Q: What surface of the target does this binder cover? The target is the addiction module toxin RelE from Candidatus Synechococcus spongiarum, possibly just one domain of it, and the binder is a 63-residue minibinder.

Target: MATGRRLEHSGEFERALQSFAKKDRRLREQVGKVLELRLQQGPGNDPKLQRVEGCPVFKTRIPAQGRGKRGGARVIYYCDHERLLPLFIYIKSKKENTNREDIGQIRNALQAAGLWPE

Starting binder: ESAKARIMRRLRRELKAMAREFKRYIVREAKKRGKKVDEDLIDDYLDEYIGAILDEFERLLSQ

Predicted structure:
Amino acid sequence: MATGRRLEHSGEFERALQSFAKKDRRLREQVGKVLELRLQQGPGNDPKLQRVEGCPVFKTRIPAQGRGKRGGARVIYYCDHERLLPLFIYIKSKKENTNREDIGQIRNALQAAGLWPE
Amino acid sequence: ESAKARIMRRLRRELKAMAREFKRYIVREAKKRGKKVDEDLIDDYLDEYIGAILDEFERLLSQ
């Protein structure tokens, strides 16, 4: 059970990641490393999203390219005992936090995956 | 600019100012005890709650 969590995929997330990765060549690698850690260890101290009806959805930091302390990327992901599903990615310097439309997109992704409470 | 937009802009500004002050307090208290504080993580926690508050007030003001 503890070793059975799967990394699942969303086409929408993958397309968004590809788009951001064009401007940050190491982004895909960094996202992979962080999500693998969360897959193995669970969410840890990652903040839980408050606007998704209690679903176990978390936000994790992806290191910024370069050496500054600028905001890097953030990945929003669902994580329970069975799976980790990346849902949304944004760049902190371009977007301070998810807005209502982003939360709606996240809810739709959860619904499409059968993970949203009805 | 509508009254709603003006109110929401003011609210966002005030919440962020309060969050910065609260974070500074947390950091000072942790340093007194010789503890490290991940400020970026605290920012992310505060952002989630600020976002939720802003969304609730925008909905209220749109009724």

A: It covers a largely basic patch: the target's Lys59, Arg61 and Arg74 on strands, Lys92 and Arg100 in helices, a loop from Asn45 to Arg51, and another carrying Glu96 and Asn97. The binder meets it mainly with its acid-rich second helix. All structures and binding effects here are computed predictions, not experimental findings.

Q: How do L41W and D47S together rate as a change to binding?

A: Neutral, most likely. The binder's Trp41 rests on the target's Pro47, as Leu41 does, and hydrogen-bonds to the Asn45 backbone, but the binder's Tyr45 loses those same contacts. Ser47 gives up the salt bridge to the target's Lys92 while removing a negative charge near Glu96, and the binder's Asp44 gains a bridge to Lys59. Gains and losses may cancel, and neither edit is kept.

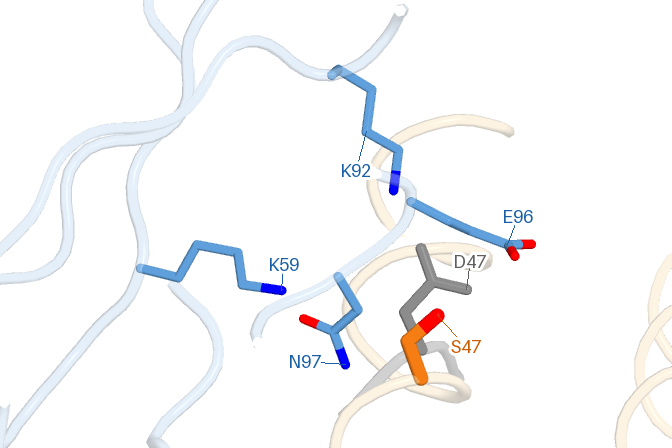
D47S beside the target's Lys59, Lys92, Glu96 and Asn97, with the old side chain gray, the new one orange and target residues blue. Dashes in these pictures mark polar contacts in a single prediction; the description keeps to bonds found in a majority of the models.

Q: Does the K16V, Y45W variant retain, exceed or fall short of the starting design's binding?

A: It is predicted to retain it. Val16, on the first helix, cannot form Lys16's salt bridge to the target's Glu96. Trp45 still lies against the target's Pro47 but lacks tyrosine's hydrogen bond to the Asn45 backbone. Neither lost contact seems essential, and the starting design stays.

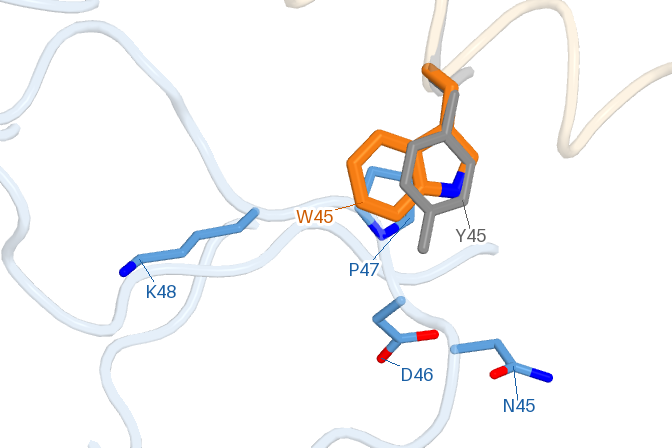
Y45W with the target's Asn45, Asp46, Pro47 and Lys48.

Q: Does E48D make the binder bind better?

A: No, it is predicted to bind worse. The binder's Glu48 lies against the target's Leu49 and Lys59 and pairs with Arg51 and Lys59. With aspartate, no reliable bound arrangement emerges. The charge is unchanged but the side chain is one carbon shorter, so reach probably matters.

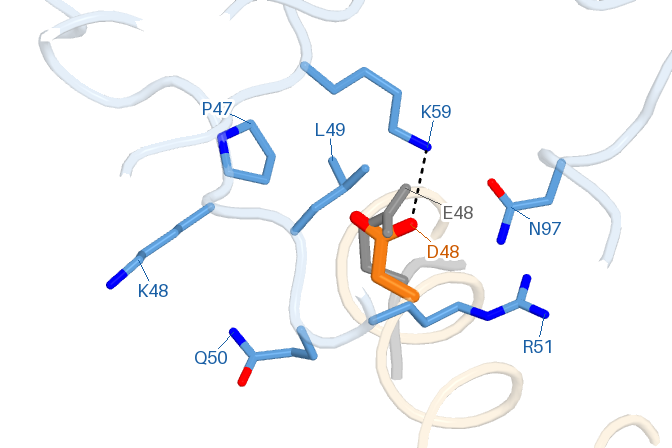
E48D among the target's Leu49, Arg51, Lys59 and Asn97.

Q: How would you rate D44E with E48F?

A: Harmful, most likely. The binder's Asp44 forms salt bridges with the target's Arg74 and Lys92, and glutamate would move that charge outward. Phe48 removes the partner of Arg51 and Lys59 altogether. The variant has no trustworthy placement, and the blame cannot be divided between the edits.

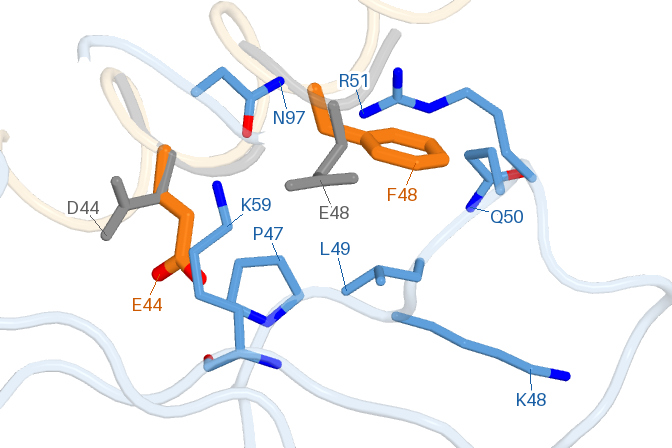
D44E and E48F laid onto the earlier design's pose, near the target's Leu49, Arg51 and Lys59.

Q: Does G51A match, exceed or fall short of the starting design?

A: It exceeds it by a wide margin in predicted binding. The binder's Gly51 only grazes the target's Arg51, whereas alanine's methyl group packs against it. Alanine also favors a helix more than glycine does, which may steady this segment. The binder's Glu48 shifts too, gaining a hydrogen bond to Asn97 while losing its bridge to Arg51 and its packing on Lys59. This becomes the best design so far.

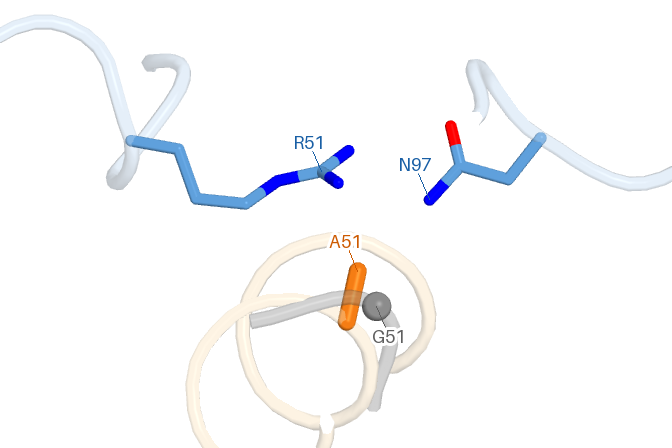
G51A beside the target's Arg51 and Asn97.

Q: Do E48F and D55W improve binding over that design?

A: No, predicted binding is far worse. Glu48 pairs with the target's Lys59 and hydrogen-bonds to Asn97, while the binder's Asp55 leans on Arg51 and pairs with Arg100. With both acids turned aromatic, the binder finds no convincing position. Lost charge and added bulk could each contribute.

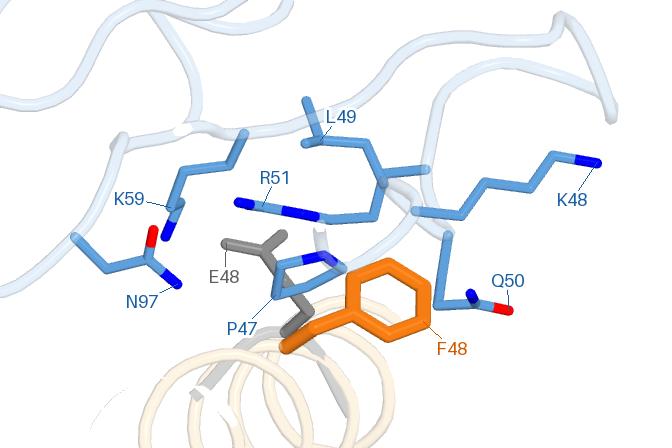
E48F laid onto the earlier design's pose, with the target's Leu49, Arg51, Lys59 and Asn97.

Q: What is your rating of D40Y with E48N?

A: Very harmful, most likely. The binder's Asp40 bridges to the target's Arg61 and Arg74, which neutral tyrosine cannot do. Asn48 can hydrogen-bond but has neither glutamate's length nor its charge for Lys59. No dependable complex is predicted, and either edit could be responsible.

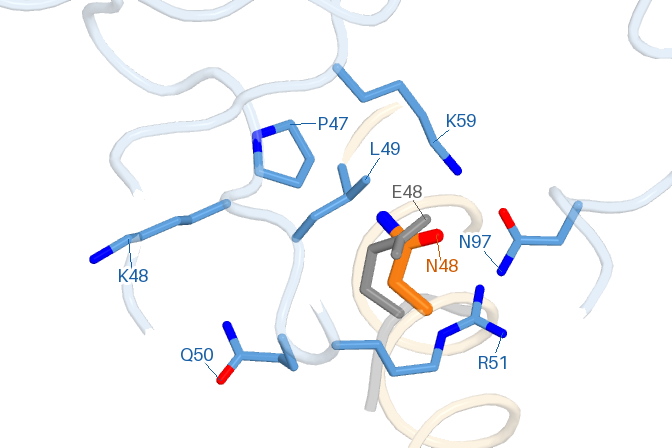
E48N laid onto the earlier design's pose, near the target's Leu49, Lys59 and Asn97.

Q: Does D44W retain, exceed or fall short of the best design so far?

A: It is predicted to fall far short. Asp44 nestles against the target's Lys59 and Arg74 and forms salt bridges with Arg74 and Lys92. Tryptophan leaves the binder without a settled position, plausibly because a large, uncharged ring suits this cluster of positive side chains poorly.

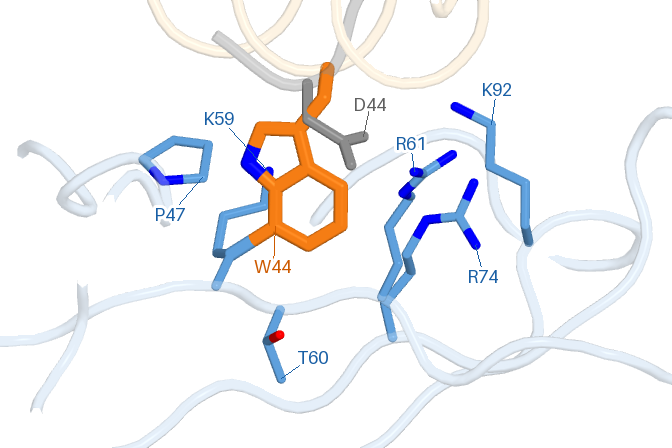
D44W among the target's Lys59, Arg61, Arg74 and Lys92.

Q: Does D47E make it bind better?

A: No, predicted binding stays about the same. Like Asp47, the binder's Glu47 pairs with the target's Lys92, sits near the like-charged Glu96 and keeps a backbone hydrogen bond to Asn97. Asp44 loses some packing on Lys59 and Arg74. Position 47 seems to accept either length, and aspartate stays.

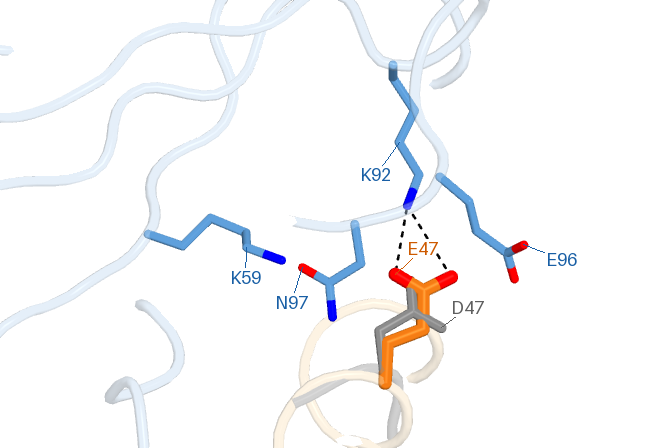
D47E with the target's Lys59, Lys92, Glu96 and Asn97.

Q: How do L41E and E58M rate?

A: Very harmful, most likely, with no credible bound arrangement. Glu41 puts a charge where leucine rests on the target's Pro47, and Met58 removes the binder's Glu58 salt bridge to Arg100. Either might matter, since the two arrive together.

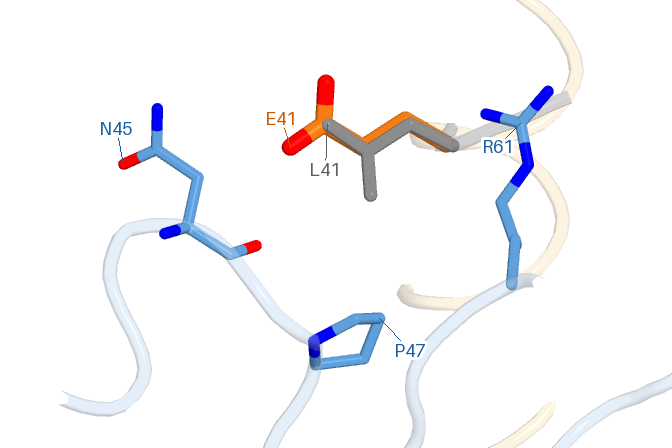
L41E near the target's Asn45, Pro47 and Arg61.

Q: Does D44V hold, exceed or fall short of the best binding so far?

A: It falls far short in the prediction, and the binder cannot be placed with confidence. Valine is close to aspartate in size, so bulk alone is an unlikely explanation at this position. Losing the charge that pairs with the target's Arg74 and Lys92 fits both valine and tryptophan.

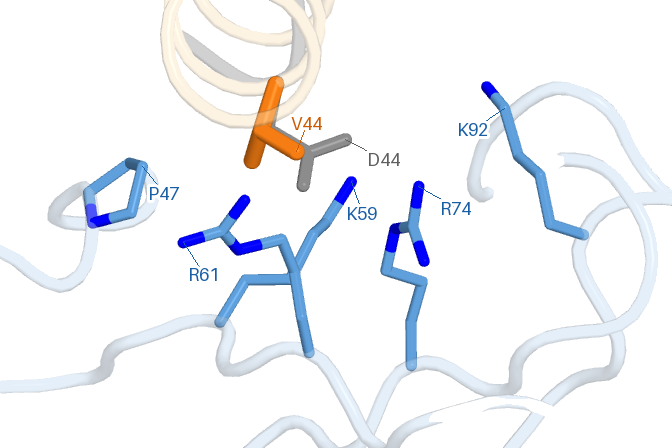
D44V among the target's Lys59, Arg74 and Lys92.

Q: With Ala51 in place, does E48D help binding?

A: No, it is expected to bind far worse. Glu48 here touches the target's Leu49, pairs with Lys59 and hydrogen-bonds to Asn97, while aspartate again yields no reliable complex. The same edit in two backgrounds supports the inference that this acid needs its full length.

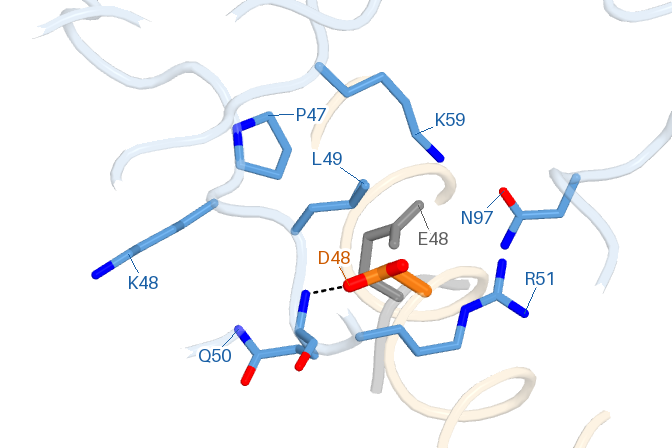
E48D with the target's Leu49, Arg51, Lys59 and Asn97.

Q: How would you rate D40E with Y45H?

A: Beneficial, most likely. Glu40 keeps the packing and salt bridge with the target's Arg61, though it loses the bridge to Arg74 in this variant. The smaller His45 keeps the hydrogen bond to the Asn45 backbone and the contact with Pro47, but no longer packs against Asn45. These contacts do not explain the gain, and neither edit can be credited alone. Both join the best design so far.

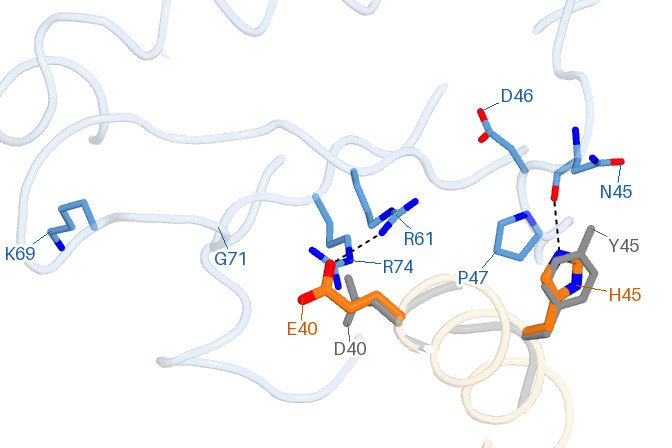
D40E and Y45H with the target's Asn45, Pro47, Arg61 and Arg74.

Q: Does the R12A, L41V variant retain, exceed or fall short of that design's binding?

A: It is predicted to fall far short. Ala12, on the first helix, loses Arg12's salt bridge to the target's Glu96. Leu41 packs against the target's Asn45 and Pro47, whereas valine only brushes Asn45 and is less suited to a helix. The binder's Asp44 also gains contact with Pro47 and loses its bridge to Lys92.

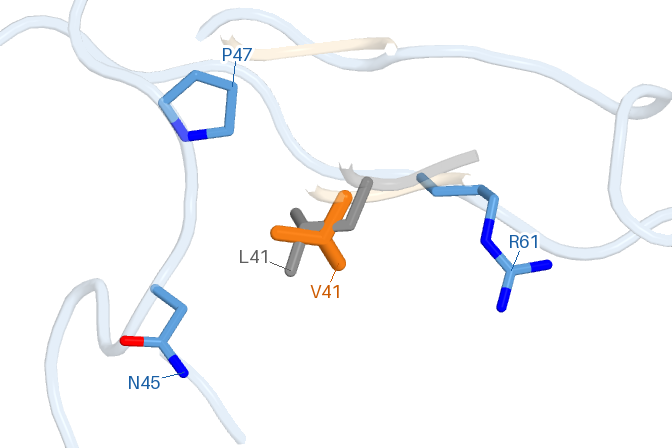
L41V near the target's Asn45, Pro47 and Arg61.

Q: Does L41N make it bind better?

A: No, computed binding stays about the same, and leucine is kept. Asn41 makes only glancing contact with the target's Asn45, Pro47 and Arg61, so leucine's packing appears dispensable. The previous variant's drop may therefore reflect the loss of Arg12 or valine's branched shape, though neither is isolated.

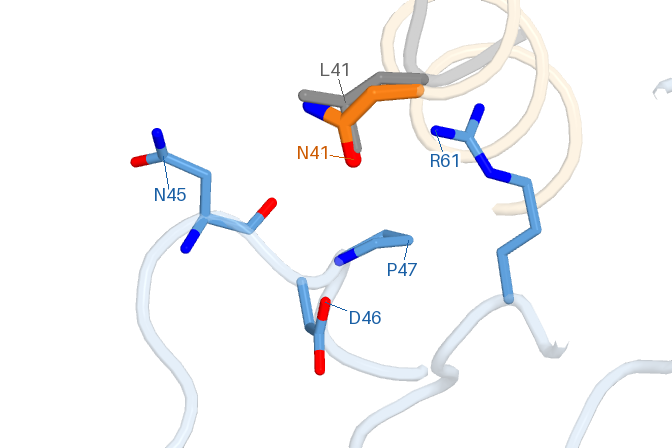
L41N with the target's Asn45, Asp46, Pro47 and Arg61.

Q: How do Y49R and A52D rate together?

A: Beneficial, most likely. The binder's Tyr49 lies against the target's Gln50, whereas Arg49 hydrogen-bonds to the Lys48 backbone. Asp52 touches Gln50 as alanine does, and the binder's Asp38 loses its bridge to Arg61. The new hydrogen bond may help, as may another acid facing a basic surface, but their shares are unknown. Both edits are carried forward.

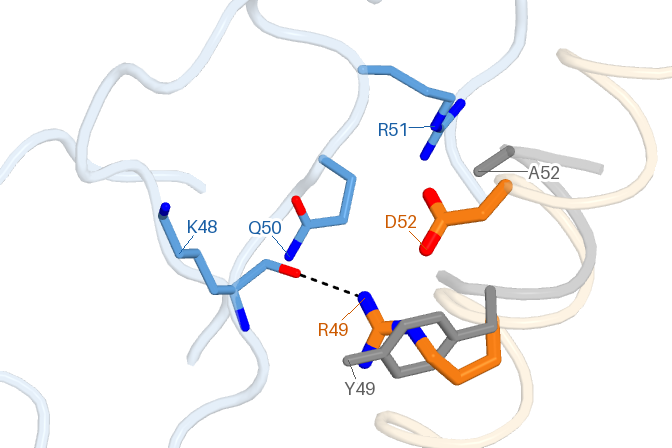
Y49R and A52D beside the target's Lys48, Gln50 and Arg51.

Q: Does D44M retain, exceed or fall short of the best design so far?

A: It is predicted to fall far short. Asp44 now packs against the target's Pro47, Lys59 and Arg74 and pairs with Arg74. Methionine is flexible yet gives no convincing complex. Like tryptophan and valine, it is uncharged, which again points to the lost acid.

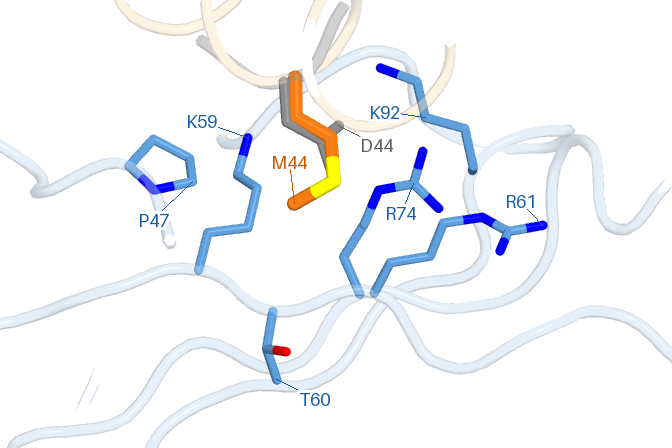
D44M laid onto the earlier design's pose, among the target's Pro47, Lys59, Arg74 and Lys92.

Q: Which design is best overall?

A: The one carrying D40E, Y45H, Y49R, G51A and A52D. Its predicted binding is far better than the starting design's, and its interface is modelled with confidence. In this complex, Glu40 reaches both Arg61 and Arg74 of the target as well as the Gly71 backbone, and Glu48 pairs with both Arg51 and Lys59.

Final binder: ESAKARIMRRLRRELKAMAREFKRYIVREAKKRGKKVDEELIDDHLDERIADILDEFERLLSQ

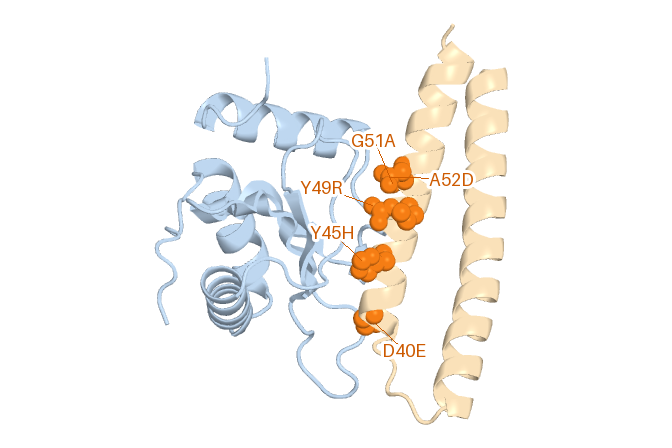
The whole final complex, with the target pale blue, the binder pale orange and side chains that differ from the start as orange spheres.

Q: What does this target want from a binder?

A: The predictions favor a helix presenting well-placed acids to the basic patch. The binder's Asp44, facing the target's Arg74, and Glu48, reaching Lys59, appear to carry the interface. At binder position 51, alanine against the target's Arg51 is strongly preferred to glycine. Glu40 with His45, and Arg49 with Asp52, are favored as pairs, offering an acid to the target's Arg61 and hydrogen bonds to the backbone of its Asn45 and Lys48.

Binder position 47 accepts either acid, and position 41 accepts asparagine as well as leucine. The predictions argue against hydrophobic side chains at 44 and against shortening Glu48. They also suggest keeping Arg12, Asp55, Glu58 and an acid at 40, though less firmly, since each is removed only alongside another edit.